Side-chain replacements in a minibinder for a DUF1016 domain protein

The target was a DUF1016 N-terminal domain-containing protein from Actinomycetes: MTSVDIFGLPDGYAEVLSALKGRVREARITAQRRVNTELIDLYWGIGHQVLEHQERQGWGTGVIRRLADDLRAEFPQMTGFSLRNLQYMRTMVSAWGSGSHVPQLVAQLPWGHIRTILDKAATPLQAELAGELNFYVALVDDKLRRQVHTPTI

The starting design was an 86-residue minibinder: DDDDDDDDDDDDDDDDDDDKENFRLVTIMLLLFILLQMKFKKYQKLRKESGGDEESQEEIQELREELLKLIELSRAAIKKYKERKQ

In silico complex, binder last:
Amino acid sequence: MTSVDIFGLPDGYAEVLSALKGRVREARITAQRRVNTELIDLYWGIGHQVLEHQERQGWGTGVIRRLADDLRAEFPQMTGFSLRNLQYMRTMVSAWGSGSHVPQLVAQLPWGHIRTILDKAATPLQAELAGELNFYVALVDDKLRRQVHTPTI
Amino acid sequence: DDDDDDDDDDDDDDDDDDDKENFRLVTIMLLLFILLQMKFKKYQKLRKESGGDEESQEEIQELREELLKLIELSRAAIKKYKERKQ
Repeated sequence: MTSVDIFGLPDGYAEVLSALKGRVREARITAQRRVNTELIDLYWGIGHQVLEHQERQGWGTGVIRRLADDLRAEFPQMTGFSLRNLQYMRTMVSAWGSGSHVPQLVAQLPWGHIRTILDKAATPLQAELAGELNFYVALVDDKLRRQVHTPTI
Repeated sequence: DDDDDDDDDDDDDDDDDDDKENFRLVTIMLLLFILLQMKFKKYQKLRKESGGDEESQEEIQELREELLKLIELSRAAIKKYKERKQ
């Protein structure tokens, strides 16, 4: 339990420990974020190729399935090369490939979130989404303005 | 009425392009919504845990700038979406 007596430690030890714990947590999160960005960049490249060849050479589902099988055979320790995931990769490029700065925003999200966005966008509830987003935007904007006037000392 | 070369039905299969643009706008709004939630949560946590040191304050300021940009983008996406529904 308490393996260390607080009177047996130098002054400031607890603050140093707290700061080091914070740095360790930040380093782990940063590393995961970098790995995620590289994964999404890879998936973007794959989706771009699939979309381009579908449009120019008529690749159908059978060809995309064969591609998934071949990728999994070559990289058996990697996940993510299912037929369904290749189709998501194509769809995200189709949805966001022409938007300025949109790909950089997408690369900040985990793959699971990207798939969820694409699935939800196919639903008929788009009008409610705009209202919900508008409300949340106003909430965040208000909080940011209030917090500028009360800086942390 | 005088016939001219006014806009006849030039909507061939452009319904697919309108569906793609609507789908694209919805995905952008969802993307911005999720990013805004994630970064705002991180911002609030960092402010609560900050000791006021210069490194933490720079990170807080960077998150604030990102959040303001996401707000701007979200409002533009909402406006564009509403204009298409008119």

The site was a largely hydrophobic, helical surface. The binder's first helix ran from target W96, I117 and A121 past L109, L133 and Y136 to Q147, and its second helix returned along target L144, D141, V137 and A130. Residues numbered above 86 always belong to the target, and lower numbers to the binder unless stated otherwise. All structures and outcomes here were predicted rather than measured, and real binding may differ.

1. The first design combined L30->M, L35->A, M38->E and Y81->K, and scored below the start. M30 kept target I117 and L129 but lost K120 and A121. A35 gave up most of leucine's contact with L105 and L109, K81 only grazed A130, and E38 hardly reached target R33. Thinner hydrophobic packing was the likely cost, although no single replacement could be blamed.

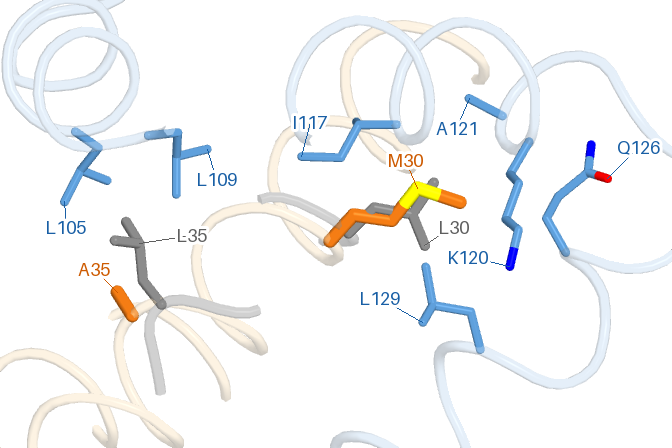
L30->M and L35->A are shown with target L105, L109, I117 and L129, with old side chains gray, new ones orange and target residues blue. The close-ups each come from a single predicted structure, whose polar contacts are dashed; the text goes by what most predictions agree on, which may be fewer bonds.

2. With F33->Y, L36->R, I71->M and Y81->W, predicted affinity was far lower than at the start. The binder shifted on the target. F33 had nestled among L129, E132, L133 and Y136, whereas Y33 merely brushed V137. R36 lost Y136, M71 left V137, V140 and D141 for L144, and W81 lost A130. Together, the replacements apparently spoiled the fit along this stretch.

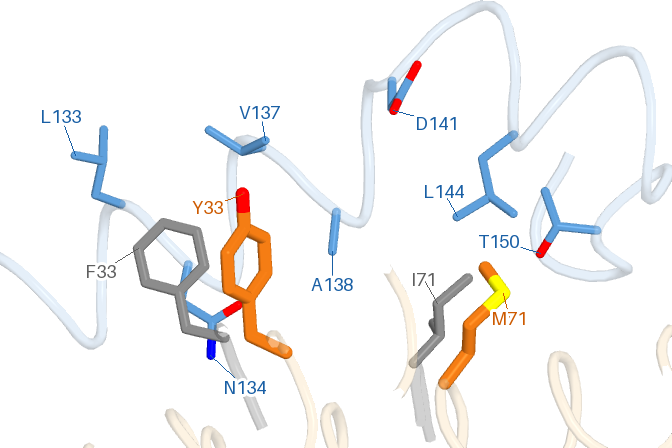
I71->M and F33->Y are shown with target L133, V137, D141 and L144.

3. L67->F scored level with the start and was not kept. The ring retained target L144 and added V140, but binder L68 lost L144 and I71 lost V140. The larger side chain seemed only to redistribute the packing.

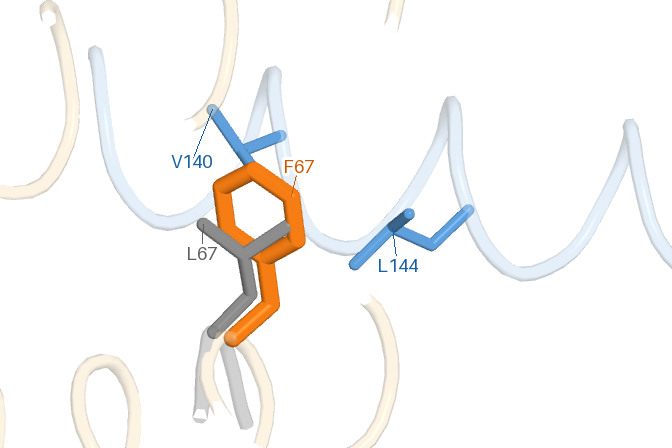
L67->F is shown beside target V140 and L144.

4. K42->R outperformed the start in silico and became the best design so far. K42 had placed its positive charge near target R33, while R42 made no persistent target contact. Arginine is also positive, so any relief from repulsion presumably came from where the side chain lay.

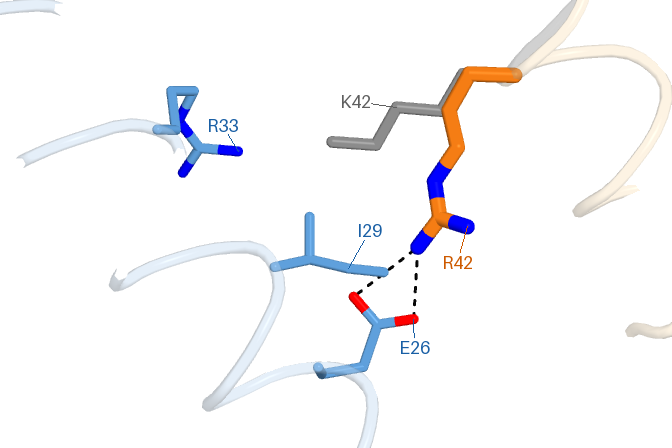
K42->R is shown with target E26, I29 and R33.

5. Adding V26->L made the modelled interaction much weaker. On the first helix, valine had rested against target A121 and Q126. Leucine met L125 instead, and binder L30 lost K120. The position appeared to suit a short side chain, and valine stayed.

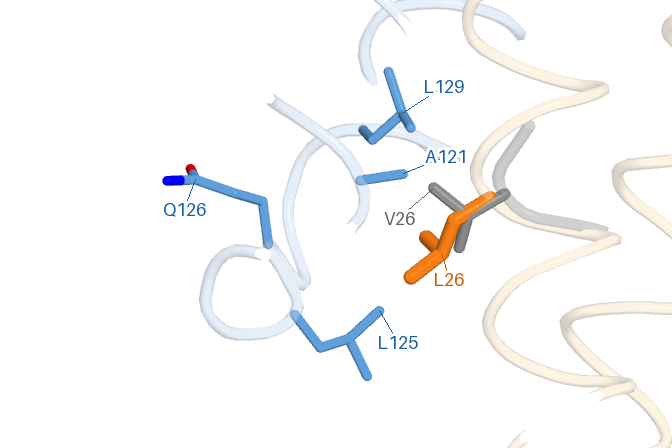
V26->L is shown with target A121, L125, Q126 and L129.

6. T27->A with L30->G scored above the best design so far, and both were carried forward. T27 had hydrogen-bonded to target W96 and touched W96, I117 and A121; A27 still lay against W96 and bonded to it through the backbone. G30 surrendered nearly all of leucine's packing. Elsewhere, binder N22 gained a hydrogen bond to Q126 and M38 settled against L109, although M29 lost L129 and R42 approached target R33. The smaller pair may have let the helix seat differently.

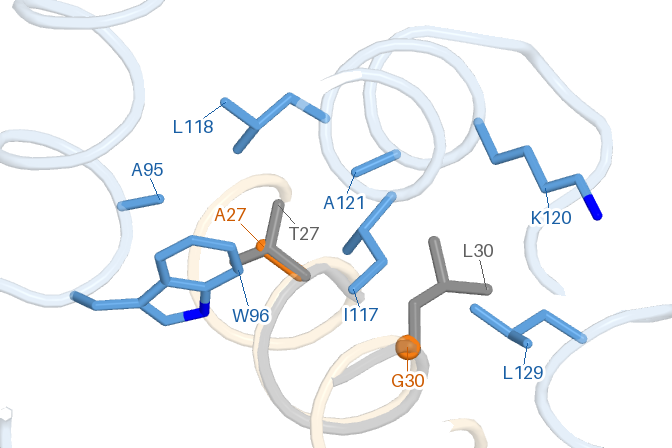
T27->A and L30->G are shown with target W96, I117, K120, A121 and L129.

7. D12->L left predicted affinity essentially unchanged and was dropped. The position lay in the binder's acidic N-terminal loop, where neither side chain held on to the target.

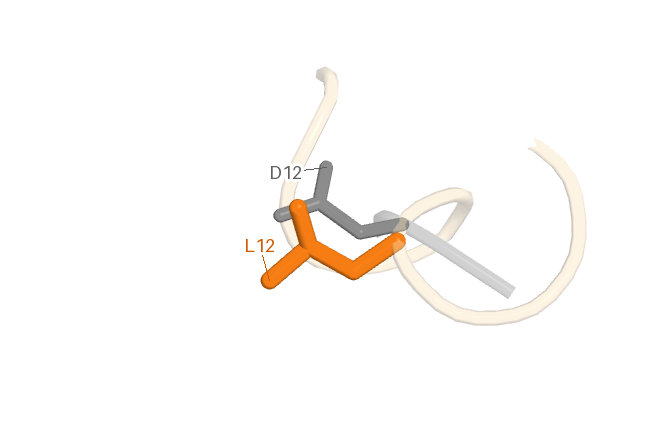
D12->L is shown with no target residue near enough to draw.

8. A design carrying A27->D, I28->R, F33->M and L36->F was far less likely to bind, by the model. It could not be placed reliably, so its contacts were unknown. Previously, A27 and, marginally, I28 had faced target W96, while F33 and L36 shared Y136. Introducing two charges beside the tryptophan was one plausible cause, but the effects could not be separated.

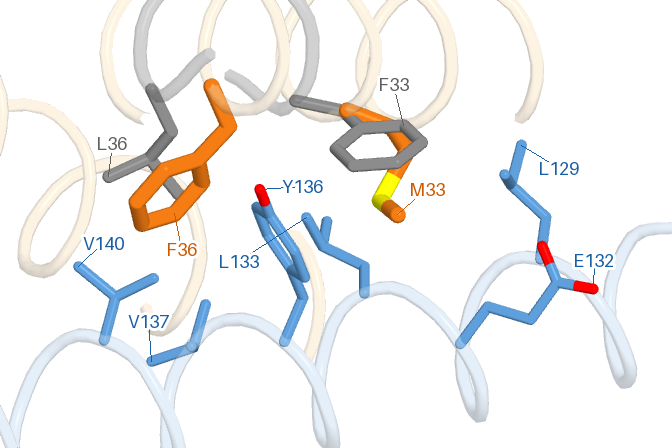
F33->M and L36->F are shown with target L129, E132, L133 and Y136.

9. R24->Y with I34->K scored far below the best design so far. Y24 stayed against target A95 but lost arginine's hydrogen bond to the S94 backbone. K34 traded isoleucine's contact with I117 for L109 and H113, and binder R47 lost a hydrogen bond to Q147. The missing bonds, or the cost of stripping water from a lysine in a largely nonpolar spot, could explain the result.

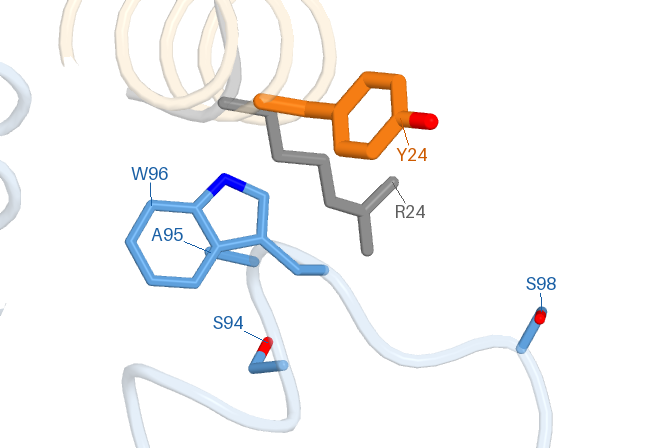
R24->Y is shown with target S94, A95, W96 and S98.

10. D9->A made no appreciable difference to the modelled interaction and was not retained. Neither residue at this loop position engaged the target, and the loss of the bond between binder R47 and target Q147 carried no evident penalty.

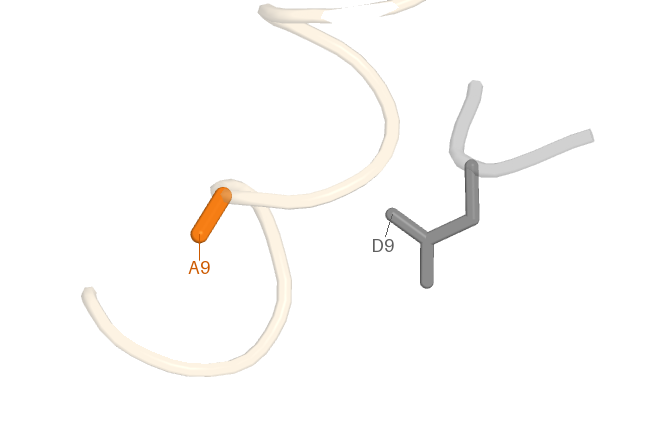
D9->A is shown with the old binder laid onto the new pose and no target residue near enough to draw.

11. G30->M with M38->T roughly tied with the best design so far, which stood. M30 reached target I117, K120, A121 and L129, and binder F23, M29 and L70 gained packing. Against this, position 38 lost L109 and N22 lost its hydrogen bond to Q126. Gains and losses may have cancelled, but glycine was evidently not the only workable residue at position 30.

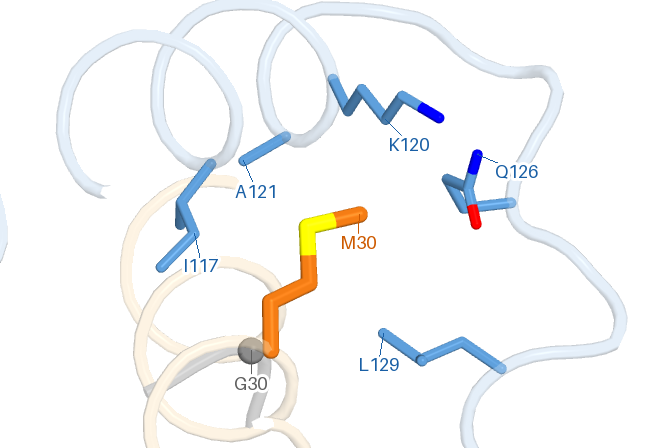
G30->M is shown with target I117, K120, A121 and L129.

12. The combination of I28->F, L67->T, I71->V and Y81->F underperformed in silico. F81 preserved tyrosine's packing against target Q126, A127 and A130 but, lacking the hydroxyl, lost the hydrogen bond to the A127 backbone. The shorter V71 no longer reached V137, and binder Y43 lost its bond to Q147. F28 and T67 kept their predecessors' partners. The losses probably outweighed new packing by binder I34 and L36.

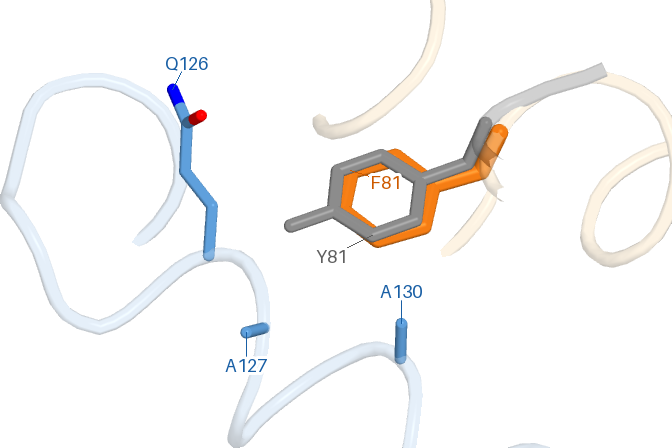
Y81->F is shown with target Q126, A127 and A130.

13. With D7->T, D8->G, L32->Y and I34->H, predicted affinity was higher, and all four entered the best design so far. Where isoleucine had met only target I117, H34 fitted among L109, H113, T116 and I117 and hydrogen-bonded to H113. Y32 made new, glancing contact with L105 and L133, the loop positions stayed unengaged, and binder M38 lost L109. Histidine offers a flat ring and hydrogen bonding without needing lysine's charge. It was the likeliest contributor, though it was not tested alone.

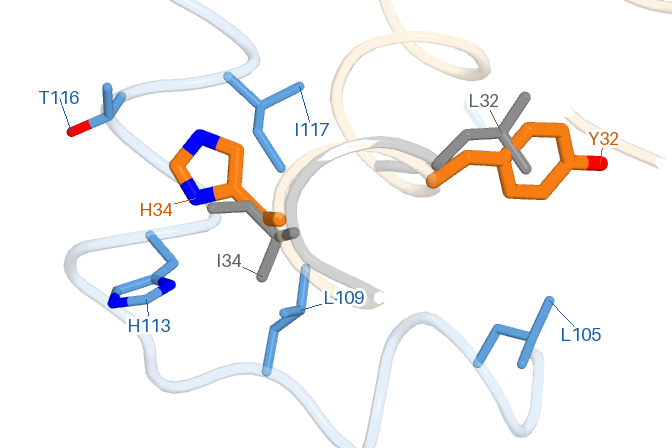
I34->H and L32->Y are shown with target L105, L109, H113, T116 and I117.

14. F33->L scored about the same as the best design so far and was not adopted. Leucine kept target E132, L133 and Y136 while losing L129, and binder Y81 lost Q126. An aliphatic side chain could apparently do most of the ring's work.

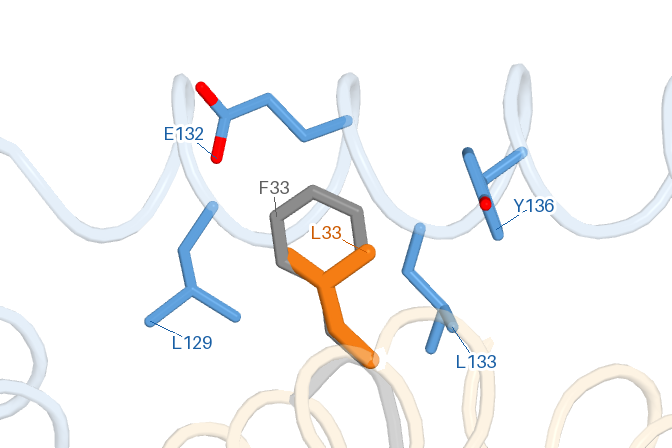
F33->L is shown with target L129, E132, L133 and Y136.

15. Pairing F23->Y with F33->L left the modelled interaction about as strong, and neither was kept. Y23 retained target T91, A95, A121 and A122, and added both contact with L118 and a hydrogen bond to its backbone. L33 behaved as it had alone. The new bond thus seemed to add little, perhaps because it only replaced bonds to water.

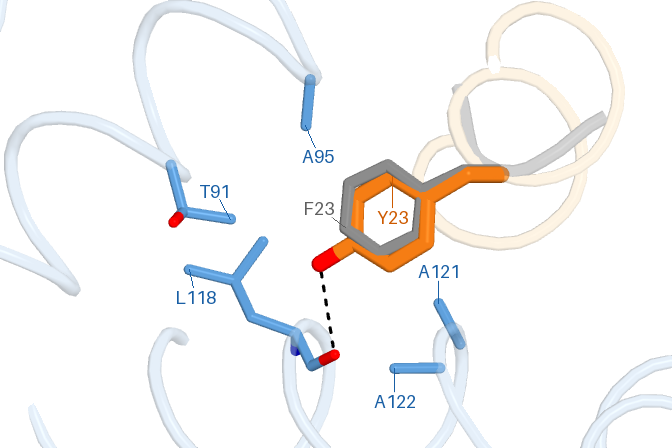
F23->Y is shown with target T91, A95, L118, A121 and A122.

16. F33->K lowered predicted affinity. Lysine lay along target L129, E132 and L133 and formed a salt bridge with E132, but it lost Y136 and brought its charge near K120. Since leucine had been tolerated, the salt bridge probably could not repay the repulsion and the loss of hydrophobic contact.

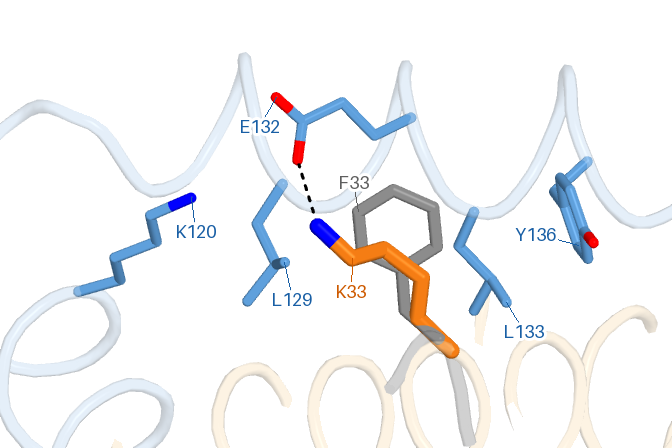
F33->K is shown with target K120, L129, E132, L133 and Y136.

17. V26->T, G30->E, L31->V and R64->K together underperformed by a wide margin in silico. T26 added a hydrogen bond to target Q126, and E30 reached I117, K120 and L129. However, V31 exchanged L105 and V106 for I117, and K64 lost arginine's packing and hydrogen bond with L144. Binder N22, R24 and A27 also lost their bonds to Q126, S94 and W96, respectively. These losses, with a carboxylate set between hydrophobic residues, may account for the decline.

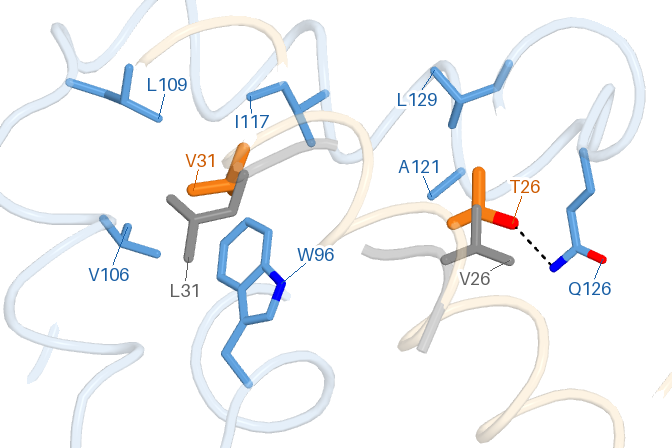
L31->V and V26->T are shown with target W96, V106, L109, I117, A121 and Q126.

Design 13 was the best overall. It carried D7->T, D8->G, T27->A, L30->G, L32->Y, I34->H and K42->R, scored far above the start, and had a confidently predicted interface.

Its sequence was: DDDDDDTGDDDDDDDDDDDKENFRLVAIMGLYFHLLQMKFKRYQKLRKESGGDEESQEEIQELREELLKLIELSRAAIKKYKERKQ

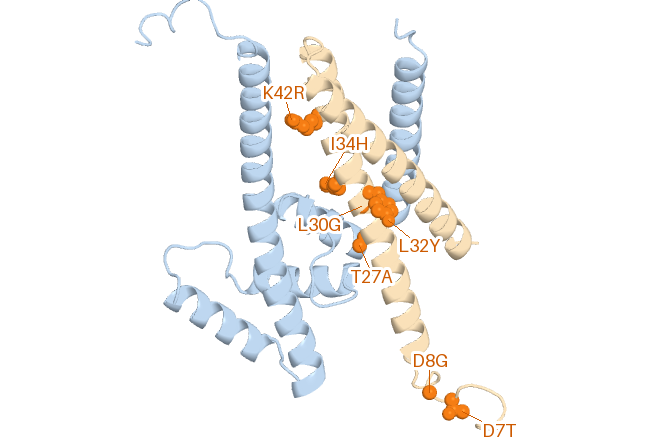
The whole final complex is shown with the target pale blue, the binder pale orange and the side chains that differ from the start as orange spheres.

The predictions favored a first helix with a closely fitted, mostly nonpolar face. This meant an aromatic ring at position 23, a compact valine at 26, leucines at 31 and 35 against target L105 and L109, and phenylalanine or leucine at 33 against L133 and Y136. Small residues at 27 and 30 were favored as a pair, although methionine at 30 was tolerated alongside T38. Histidine at 34 appeared to suit target H113, and arginine was preferred to lysine at 42. On the second helix, L67, I71 and I78 covered the target from L144 to L133, while hydrogen bonds from binder N22, R24, R64 and Y81 bordered the interface.

The predictions disfavored leucine at 26 and lysine at 33, each tested alone. They also went against combinations that put charges on the packing face, as at 27, 30, 34 or 36, or that removed the side-chain hydrogen bonds from 24, 64 or 81 to the target backbone. Single replacements in the acidic loop made no appreciable difference, and an extra contact or hydrogen bond did not by itself ensure higher predicted affinity.